# Reshaping a minibinder against a DNA repair methyltransferase

The target, methylated-DNA--[protein]-cysteine S-methyltransferase: MKKLMHKINLHLRGEIQTYHEFKIDLCKETPFQQTTLLTTRKIPIGKTLSYQALAEKINSPKSCRAVGAALSQNPLPLIIPCHRIVSKKGIGGFTAELGIELKKYLLRLENHDI

The starting binder, 66 residues long: QSSFSDSSVAYLEELQRRLEEILDALFNGAPRLSSREKRRLSREMVELLMRIARALPIIEEEEENQ

Computed backbone of the complex, before any changes:
Amino acid sequence: MKKLMHKINLHLRGEIQTYHEFKIDLCKETPFQQTTLLTTRKIPIGKTLSYQALAEKINSPKSCRAVGAALSQNPLPLIIPCHRIVSKKGIGGFTAELGIELKKYLLRLENHDI
Amino acid sequence: QSSFSDSSVAYLEELQRRLEEILDALFNGAPRLSSREKRRLSREMVELLMRIARALPIIEEEEENQ
């Protein structure tokens, strides 16, 4: 757990981090949730997809609302980078009281990581 | 001045300690956690991440000014 904490602290300071070495257990999530979250996990830092683009990428182009619902139930924010899914017209949603602020913060960091 | 700096560091360390507890529960305890418990912990994780992020610039500014 110390390695993960160190990487999170570096990420919040604006340093490029990946989390692919950490095994994630999604056994309690539905197959649709698993597919959505695992595909989201592949989005690299500095890139974003729209909710519709993610729905298309998982071969369910009519499931944009269900994609949003699956992302809102992400058990591991940051490690599964749901903040990189945005609406076509803006930042989109995020759960929790400070969630939208965190999403804005992370996107700013990741787009200015030079 | 020094007392204020020590309080900010202690606050950040407390946030980081709590985040580590949550991550341990989500990674090592996940098979036993209900969906409700996982969502509660993940929402608290989001709040902690933002609070940590807010605290980091204060400490970095102090270090740069030294």

The site combined target helices, which contributed L4, M5, N9, L12, R13, E101, L102 and Y105, with loops carrying M1, K28, E29 and the stretch from N74 to I79. The binder met it with two helices joined by a loop.

None of these binders was made or assayed, so every structure and binding effect here is a prediction. Each candidate added mutations to the baseline, meaning the best design up to that point, and was compared with it.

## 1. L26->K + E47->A + R54->M

Binder L26, in the first helix, rested on target L76. In the second helix, E47 touched target L98 and R54 formed a salt bridge with target E101.

This set was predicted to underperform the baseline. K26 still reached target L76 and hydrogen-bonded to the P75 backbone, but A47 and M54 found no stable partners. Binder P31 and L33 also lost their backbone hydrogen bonds to target K28. A charge beside a leucine may have been costly, though no mutation was isolated.

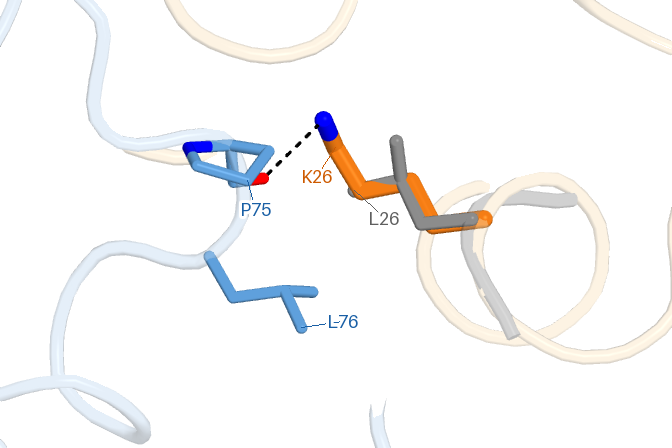
L26->K beside target P75 and L76, with the old side chain in gray, the new one in orange and target residues in blue. Each close-up shows one of several predicted models, with close polar atoms joined by dashes; only those that persist from model to model count as bonds in the text.

## 2. K38->Q + L56->Q

Near opposite ends of the second helix, binder K38 formed a salt bridge with target E29, and L56 lay against target L12 and R13.

Compared with the baseline, this binder showed essentially no change in predicted affinity, and it was not kept. Q38 hydrogen-bonded to target E29 and touched P75, while Q56 retained only R13. New hydrogen bonds from binder A30 and S42 to the target may have offset the lost charge pair and nonpolar contact.

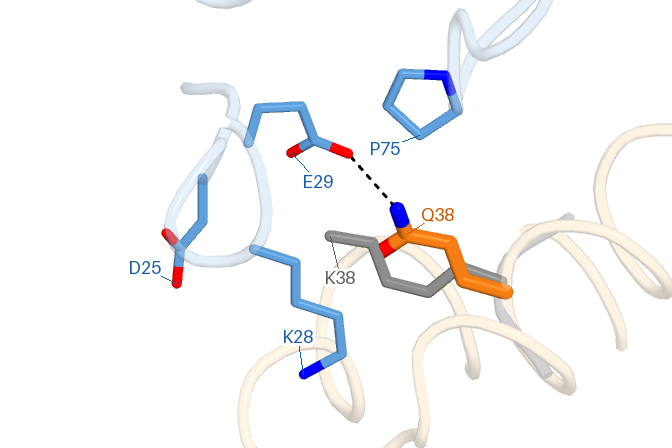
K38->Q with target D25, K28, E29 and P75.

## 3. F27->M + V46->S + P57->Q

Binder F27, late in the first helix, contacted target M1, L4, F22 and L76. In the second helix, V46 sat against target P77, F94 and L102, while P57 had no lasting contact.

Predicted binding improved, and all three mutations entered the baseline. M27 kept target L4 and L76, S46 hydrogen-bonded to the E97 backbone and touched L98, and Q57 grazed Y105. The new hydrogen bond may have helped, as may removing a proline, which disrupts helical hydrogen bonding. Their contributions could not be separated.

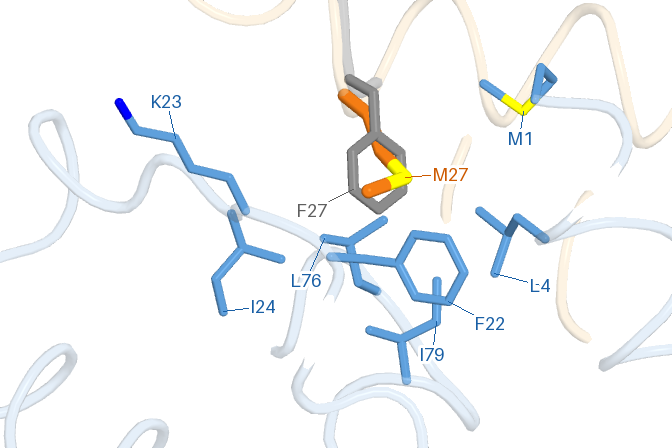
F27->M among target M1, L4, F22, I24, L76 and I79.

## 4. M27->I + R39->Y

Binder M27 spanned target L4 and L76, and R39, in the second helix, only brushed target E97.

The pair roughly matched the baseline in the prediction and was set aside. I27 held target L76 but not L4, and Y39 leaned on target Q73. Position 27 apparently tolerated another medium-sized hydrophobic residue, unless the tyrosine masked a loss.

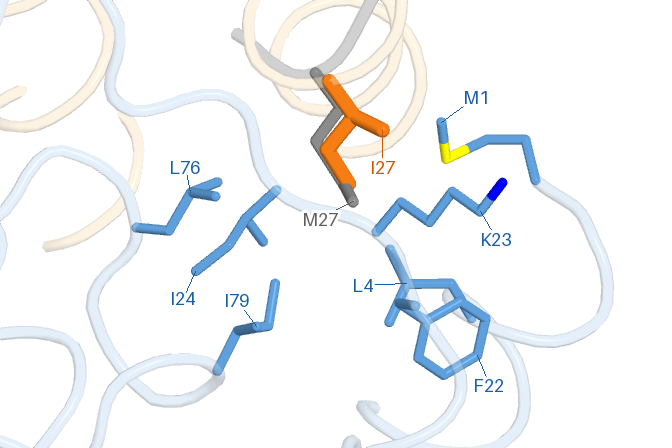
M27->I near target L4, F22, L76 and I79.

## 5. L19->F + M27->W + P31->K

Along the first helix, binder L19 touched target M5, M27 touched L4 and L76, and P31 made a backbone hydrogen bond to K28.

Relative to the baseline, this candidate showed a large loss of predicted affinity. F19 added target I8, and W27 reached I24, L76 and I79, but K31 hardly met K28 and binder L26 left L76. The larger rings may have displaced neighboring contacts, so touching more of the target did not ensure a better fit.

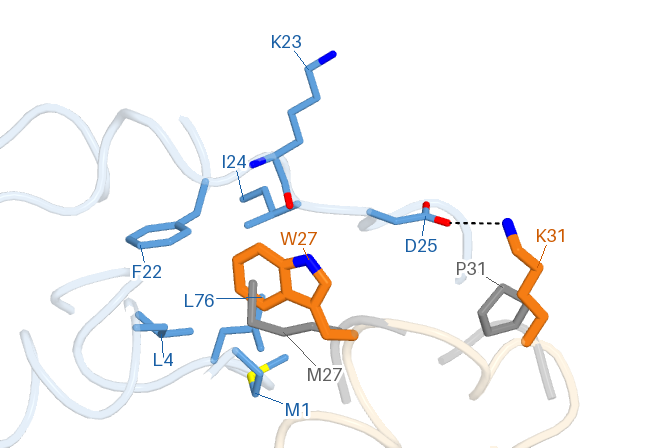
M27->W and P31->K with target L4, F22, I24, D25 and L76.

## 6. L19->F + E20->H

These neighbors faced the start of the target chain, with binder L19 against target M5 and E20 against M1 and M5.

Modelled binding was severely impaired. H20 kept the same partners, F19 again added target I8, and other binder residues gained contacts, so the contacts did not explain the drop. F19 was shared with candidate 5, which suggested that a rigid ring fitted poorly here.

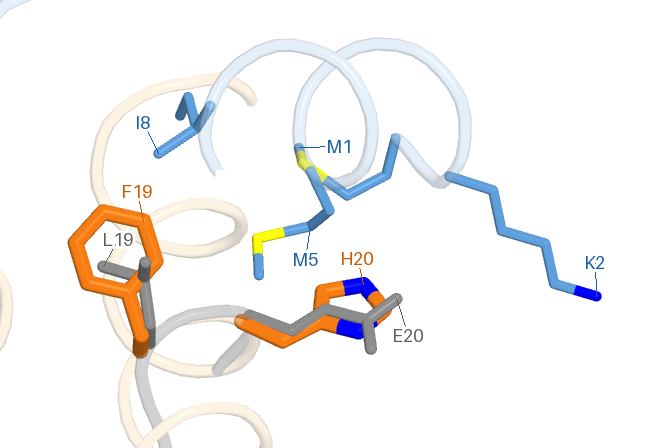
E20->H and L19->F facing target M1, K2, M5 and I8.

## 7. L49->M + M50->L + Q57->R

In the second helix, binder L49 contacted target L78 and L102, M50 covered E101, L102 and Y105, and Q57 skimmed Y105.

This set was predicted to perform about as well as the baseline, which stayed in place. M49 extended to target L12 and P77, L50 gave up Y105, and R57 settled against that tyrosine. Exchanging leucine and methionine probably preserved the nonpolar character of this face.

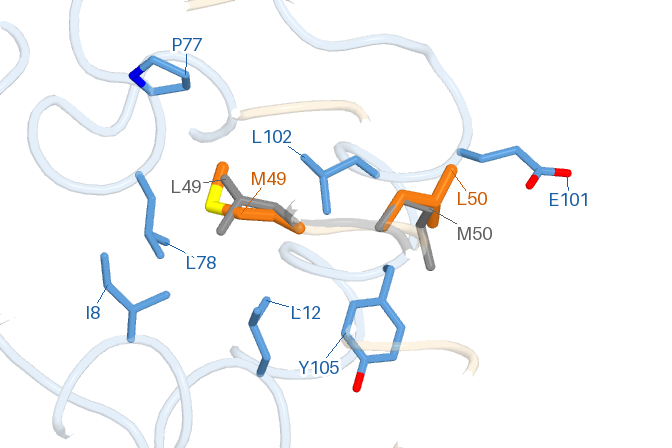
L49->M and M50->L with target L12, P77, L78, E101, L102 and Y105.

## 8. L23->E + L33->A

Binder L23, in the first helix, nestled against target M1 and L4. L33, in the connecting loop, lightly touched target K28.

Computed affinity fell far below that of the baseline. E23 retained only target L4, A33 had no steady partner, and binder E20, L26 and M27 each lost contact with a nonpolar target residue. The likely cause was a carboxylate in a greasy patch, where nothing would repay the cost of shedding its water.

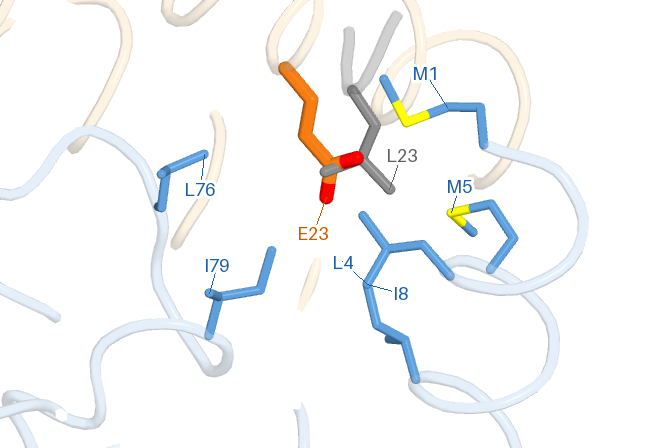
L23->E amid target M1, L4, M5, I8 and L76.

## 9. L23->E + M27->N + E60->K

Binder L23 and M27, one turn apart, shared target L4 and also touched M1 and L76, respectively. E60, far along the second helix, had no persistent contact.

Binding was predicted to be greatly weakened. E23 kept only target L4, N27 kept only L76, and K60 remained unengaged. Binder L26 again came off target L76. Together with candidate 8, this suggested that this part of the first helix needed to stay hydrophobic.

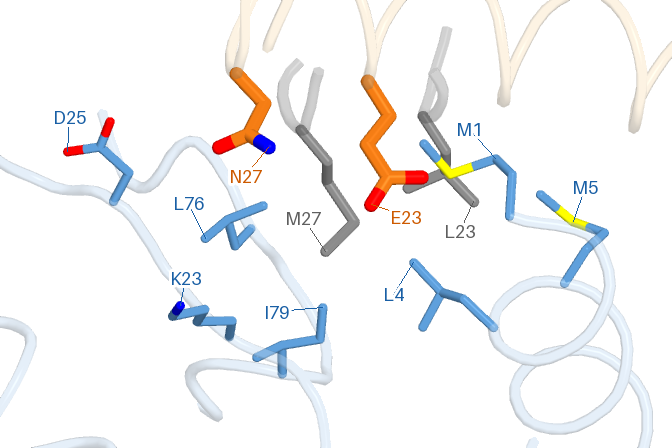
L23->E and M27->N near target M1, L4, L76 and I79.

## 10. S42->L + L56->D

Binder S42, in the second helix, hydrogen-bonded to the backbone of target N74 and touched P75. L56 lay on target L12 and R13.

The pair underperformed the baseline in the model, even though D56 formed a salt bridge with target R13. L42 moved to target P77 and had no hydroxyl for hydrogen bonding, while binder S46 switched from the target's E97 backbone to that of L98. A small polar residue probably suited position 42 better.

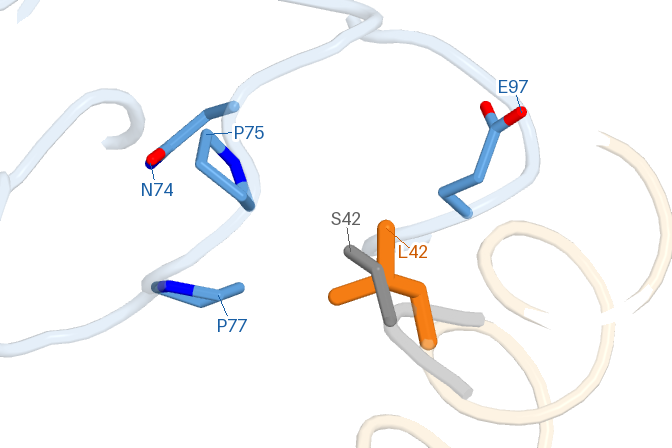
S42->L beside target N74, P75, P77 and E97.

## 11. L23->M + A30->Y

Binder L23 contacted target M1 and L4, and A30, at the end of the first helix, just reached target K28.

Against the baseline, this binder lost predicted affinity. M23 kept the same partners, Y30 made no lasting contact, and binder M27 shifted from target L4 toward M1 and I79. Leucine's branched shape may have mattered as well as its hydrophobicity, although the tyrosine could also have been responsible.

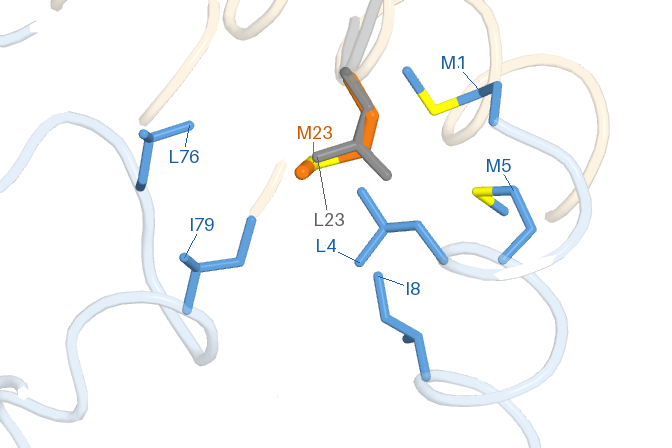
L23->M with target M1, L4, M5 and I8.

## 12. Q16->V + M50->R

Binder Q16, in the first helix, hydrogen-bonded to target N9. M50 lay across target E101, L102 and Y105.

Predicted binding was sharply impaired. V16 could not make the hydrogen bond and scarcely touched target M5, while R50 only grazed L102 and formed no salt bridge with E101. Binder L49 also lost target L102, and R54 lost E101. Both helices appeared to suffer, leaving the main cause uncertain.

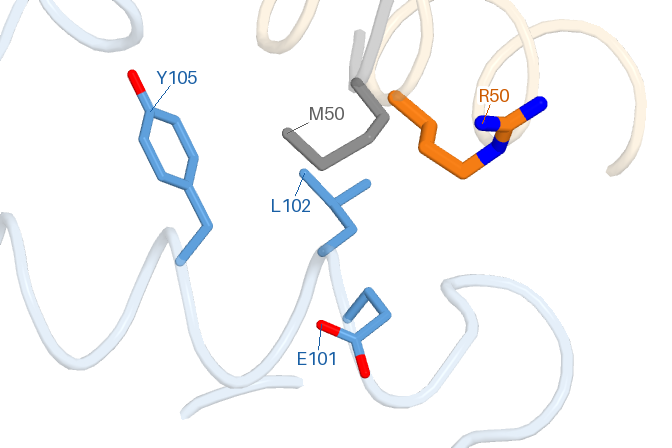
M50->R opposite target E101, L102 and Y105.

## 13. L19->M + R54->A

Binder L19 rested against target M5, and R54 was paired with target E101.

This set came out about level with the baseline in predicted binding and was not adopted. M19 kept target M5, suggesting that a flexible chain fitted where phenylalanine had not. A54 made no stable contact, so the salt bridge seemed dispensable and was unlikely by itself to explain candidate 1.

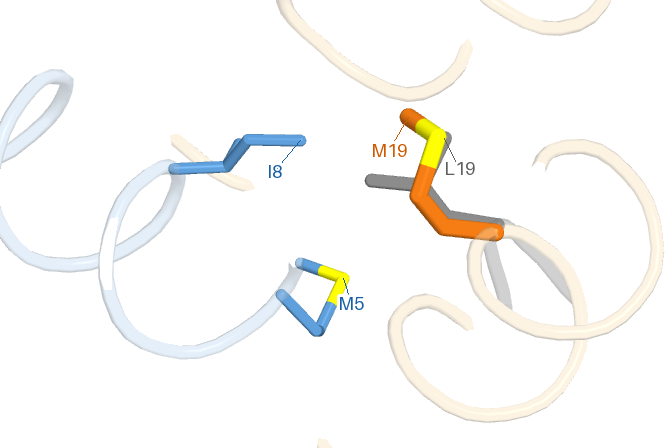
L19->M next to target M5 and I8.

## 14. D24->F + M50->Y

Binder D24, in the first helix, had only marginal contact with target M1, while M50 touched target E101, L102 and Y105.

Modelled affinity showed no clear change, and the baseline was retained. F24 lay against target M1, and Y50 kept E101 and L102. Binder S42 and S46 lost their hydrogen bonds and R54 its salt bridge, which the new packing may have balanced. Position 50 seemed to accept varied shapes that still covered target L102.

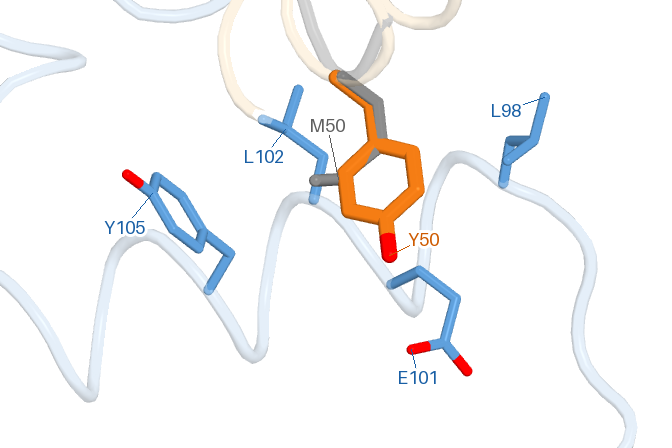
D24->F's companion mutation, M50->Y, with target L98, E101, L102 and Y105.

## 15. Q16->I + L26->Y + S42->I

Binder Q16 hydrogen-bonded to target N9, L26 sat on L76, and S42 touched P75 while hydrogen-bonding to the N74 backbone.

Binding was computed to be much poorer. I16 met target M5, Y26 covered P75 and L76, and I42 contacted Q73, N74 and E97. As in candidates 10 and 12, nonpolar contact apparently failed to replace hydrogen bonds at positions 42 and 16, though the bulk of Y26 may have contributed.

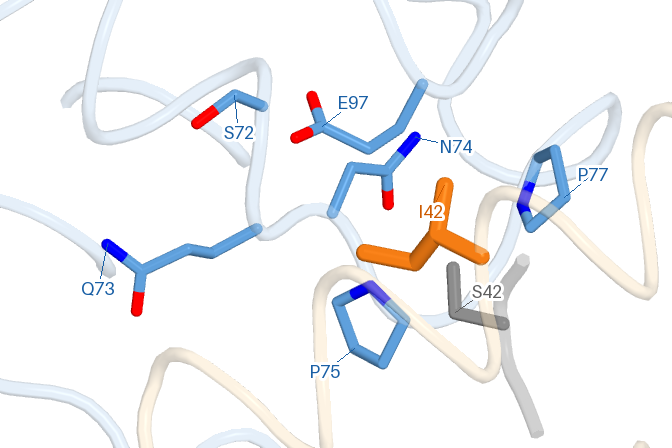
S42->I near target Q73, N74, P75 and E97.

## 16. K38->Q + L56->Q

The mutations of candidate 2 were now applied to the baseline from candidate 3. Binder K38 still formed its salt bridge with target E29, and L56 still touched target L12 and R13.

The pair was predicted to outperform the baseline and was carried forward. Q38 again hydrogen-bonded to target E29 and touched P75, and binder A30 and S42 gained hydrogen bonds to target K28 and P75, with S42 releasing N74. This time Q56 also hydrogen-bonded to the backbone of target N9 while touching R13. That bond may explain the difference from candidate 2, and it suggested that a mutation's value depended on its background.

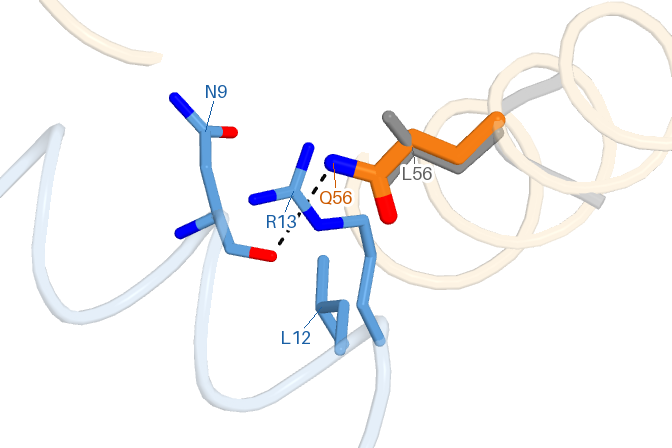
L56->Q with target N9, L12 and R13.

## The resulting binder

The best design was candidate 16: QSSFSDSSVAYLEELQRRLEEILDALMNGAPRLSSREQRRLSREMSELLMRIARAQQIIEEEEENQ

It carried F27->M + K38->Q + V46->S + L56->Q + P57->Q. Its interface was modelled with confidence, and it was predicted to bind far better than the starting binder.

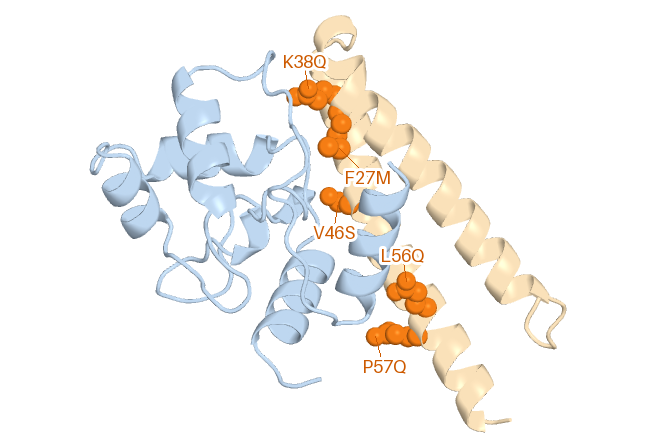
The final complex, with the target in pale blue, the binder in pale orange and side chains that differ from the start as orange spheres.

## What this target wants from a binder

Because mutations came in groups, these preferences are inferences. The predictions favor medium-sized hydrophobic residues along the first helix against target M1, L4, M5 and L76: leucine or methionine at binder position 19, leucine at 23 and 26, and methionine or isoleucine at 27. On the second helix, they favor leucine or methionine at 49 and methionine, leucine or tyrosine at 50, covering target L102.

Around these patches, the predictions favor neutral hydrogen-bonding residues: binder Q16 for target N9, Q38 for E29, S42 for the backbone around P75, and Q56 for the N9 backbone. S46 and Q57 belong with M27 as a set. Salt bridges from positions 38 and 54 appear optional.

The predictions argue against charge at binder positions 23, 26 and 50, phenylalanine at 19, tyrosine at 26, tryptophan or asparagine at 27, and branched hydrophobic residues in place of Q16 or S42.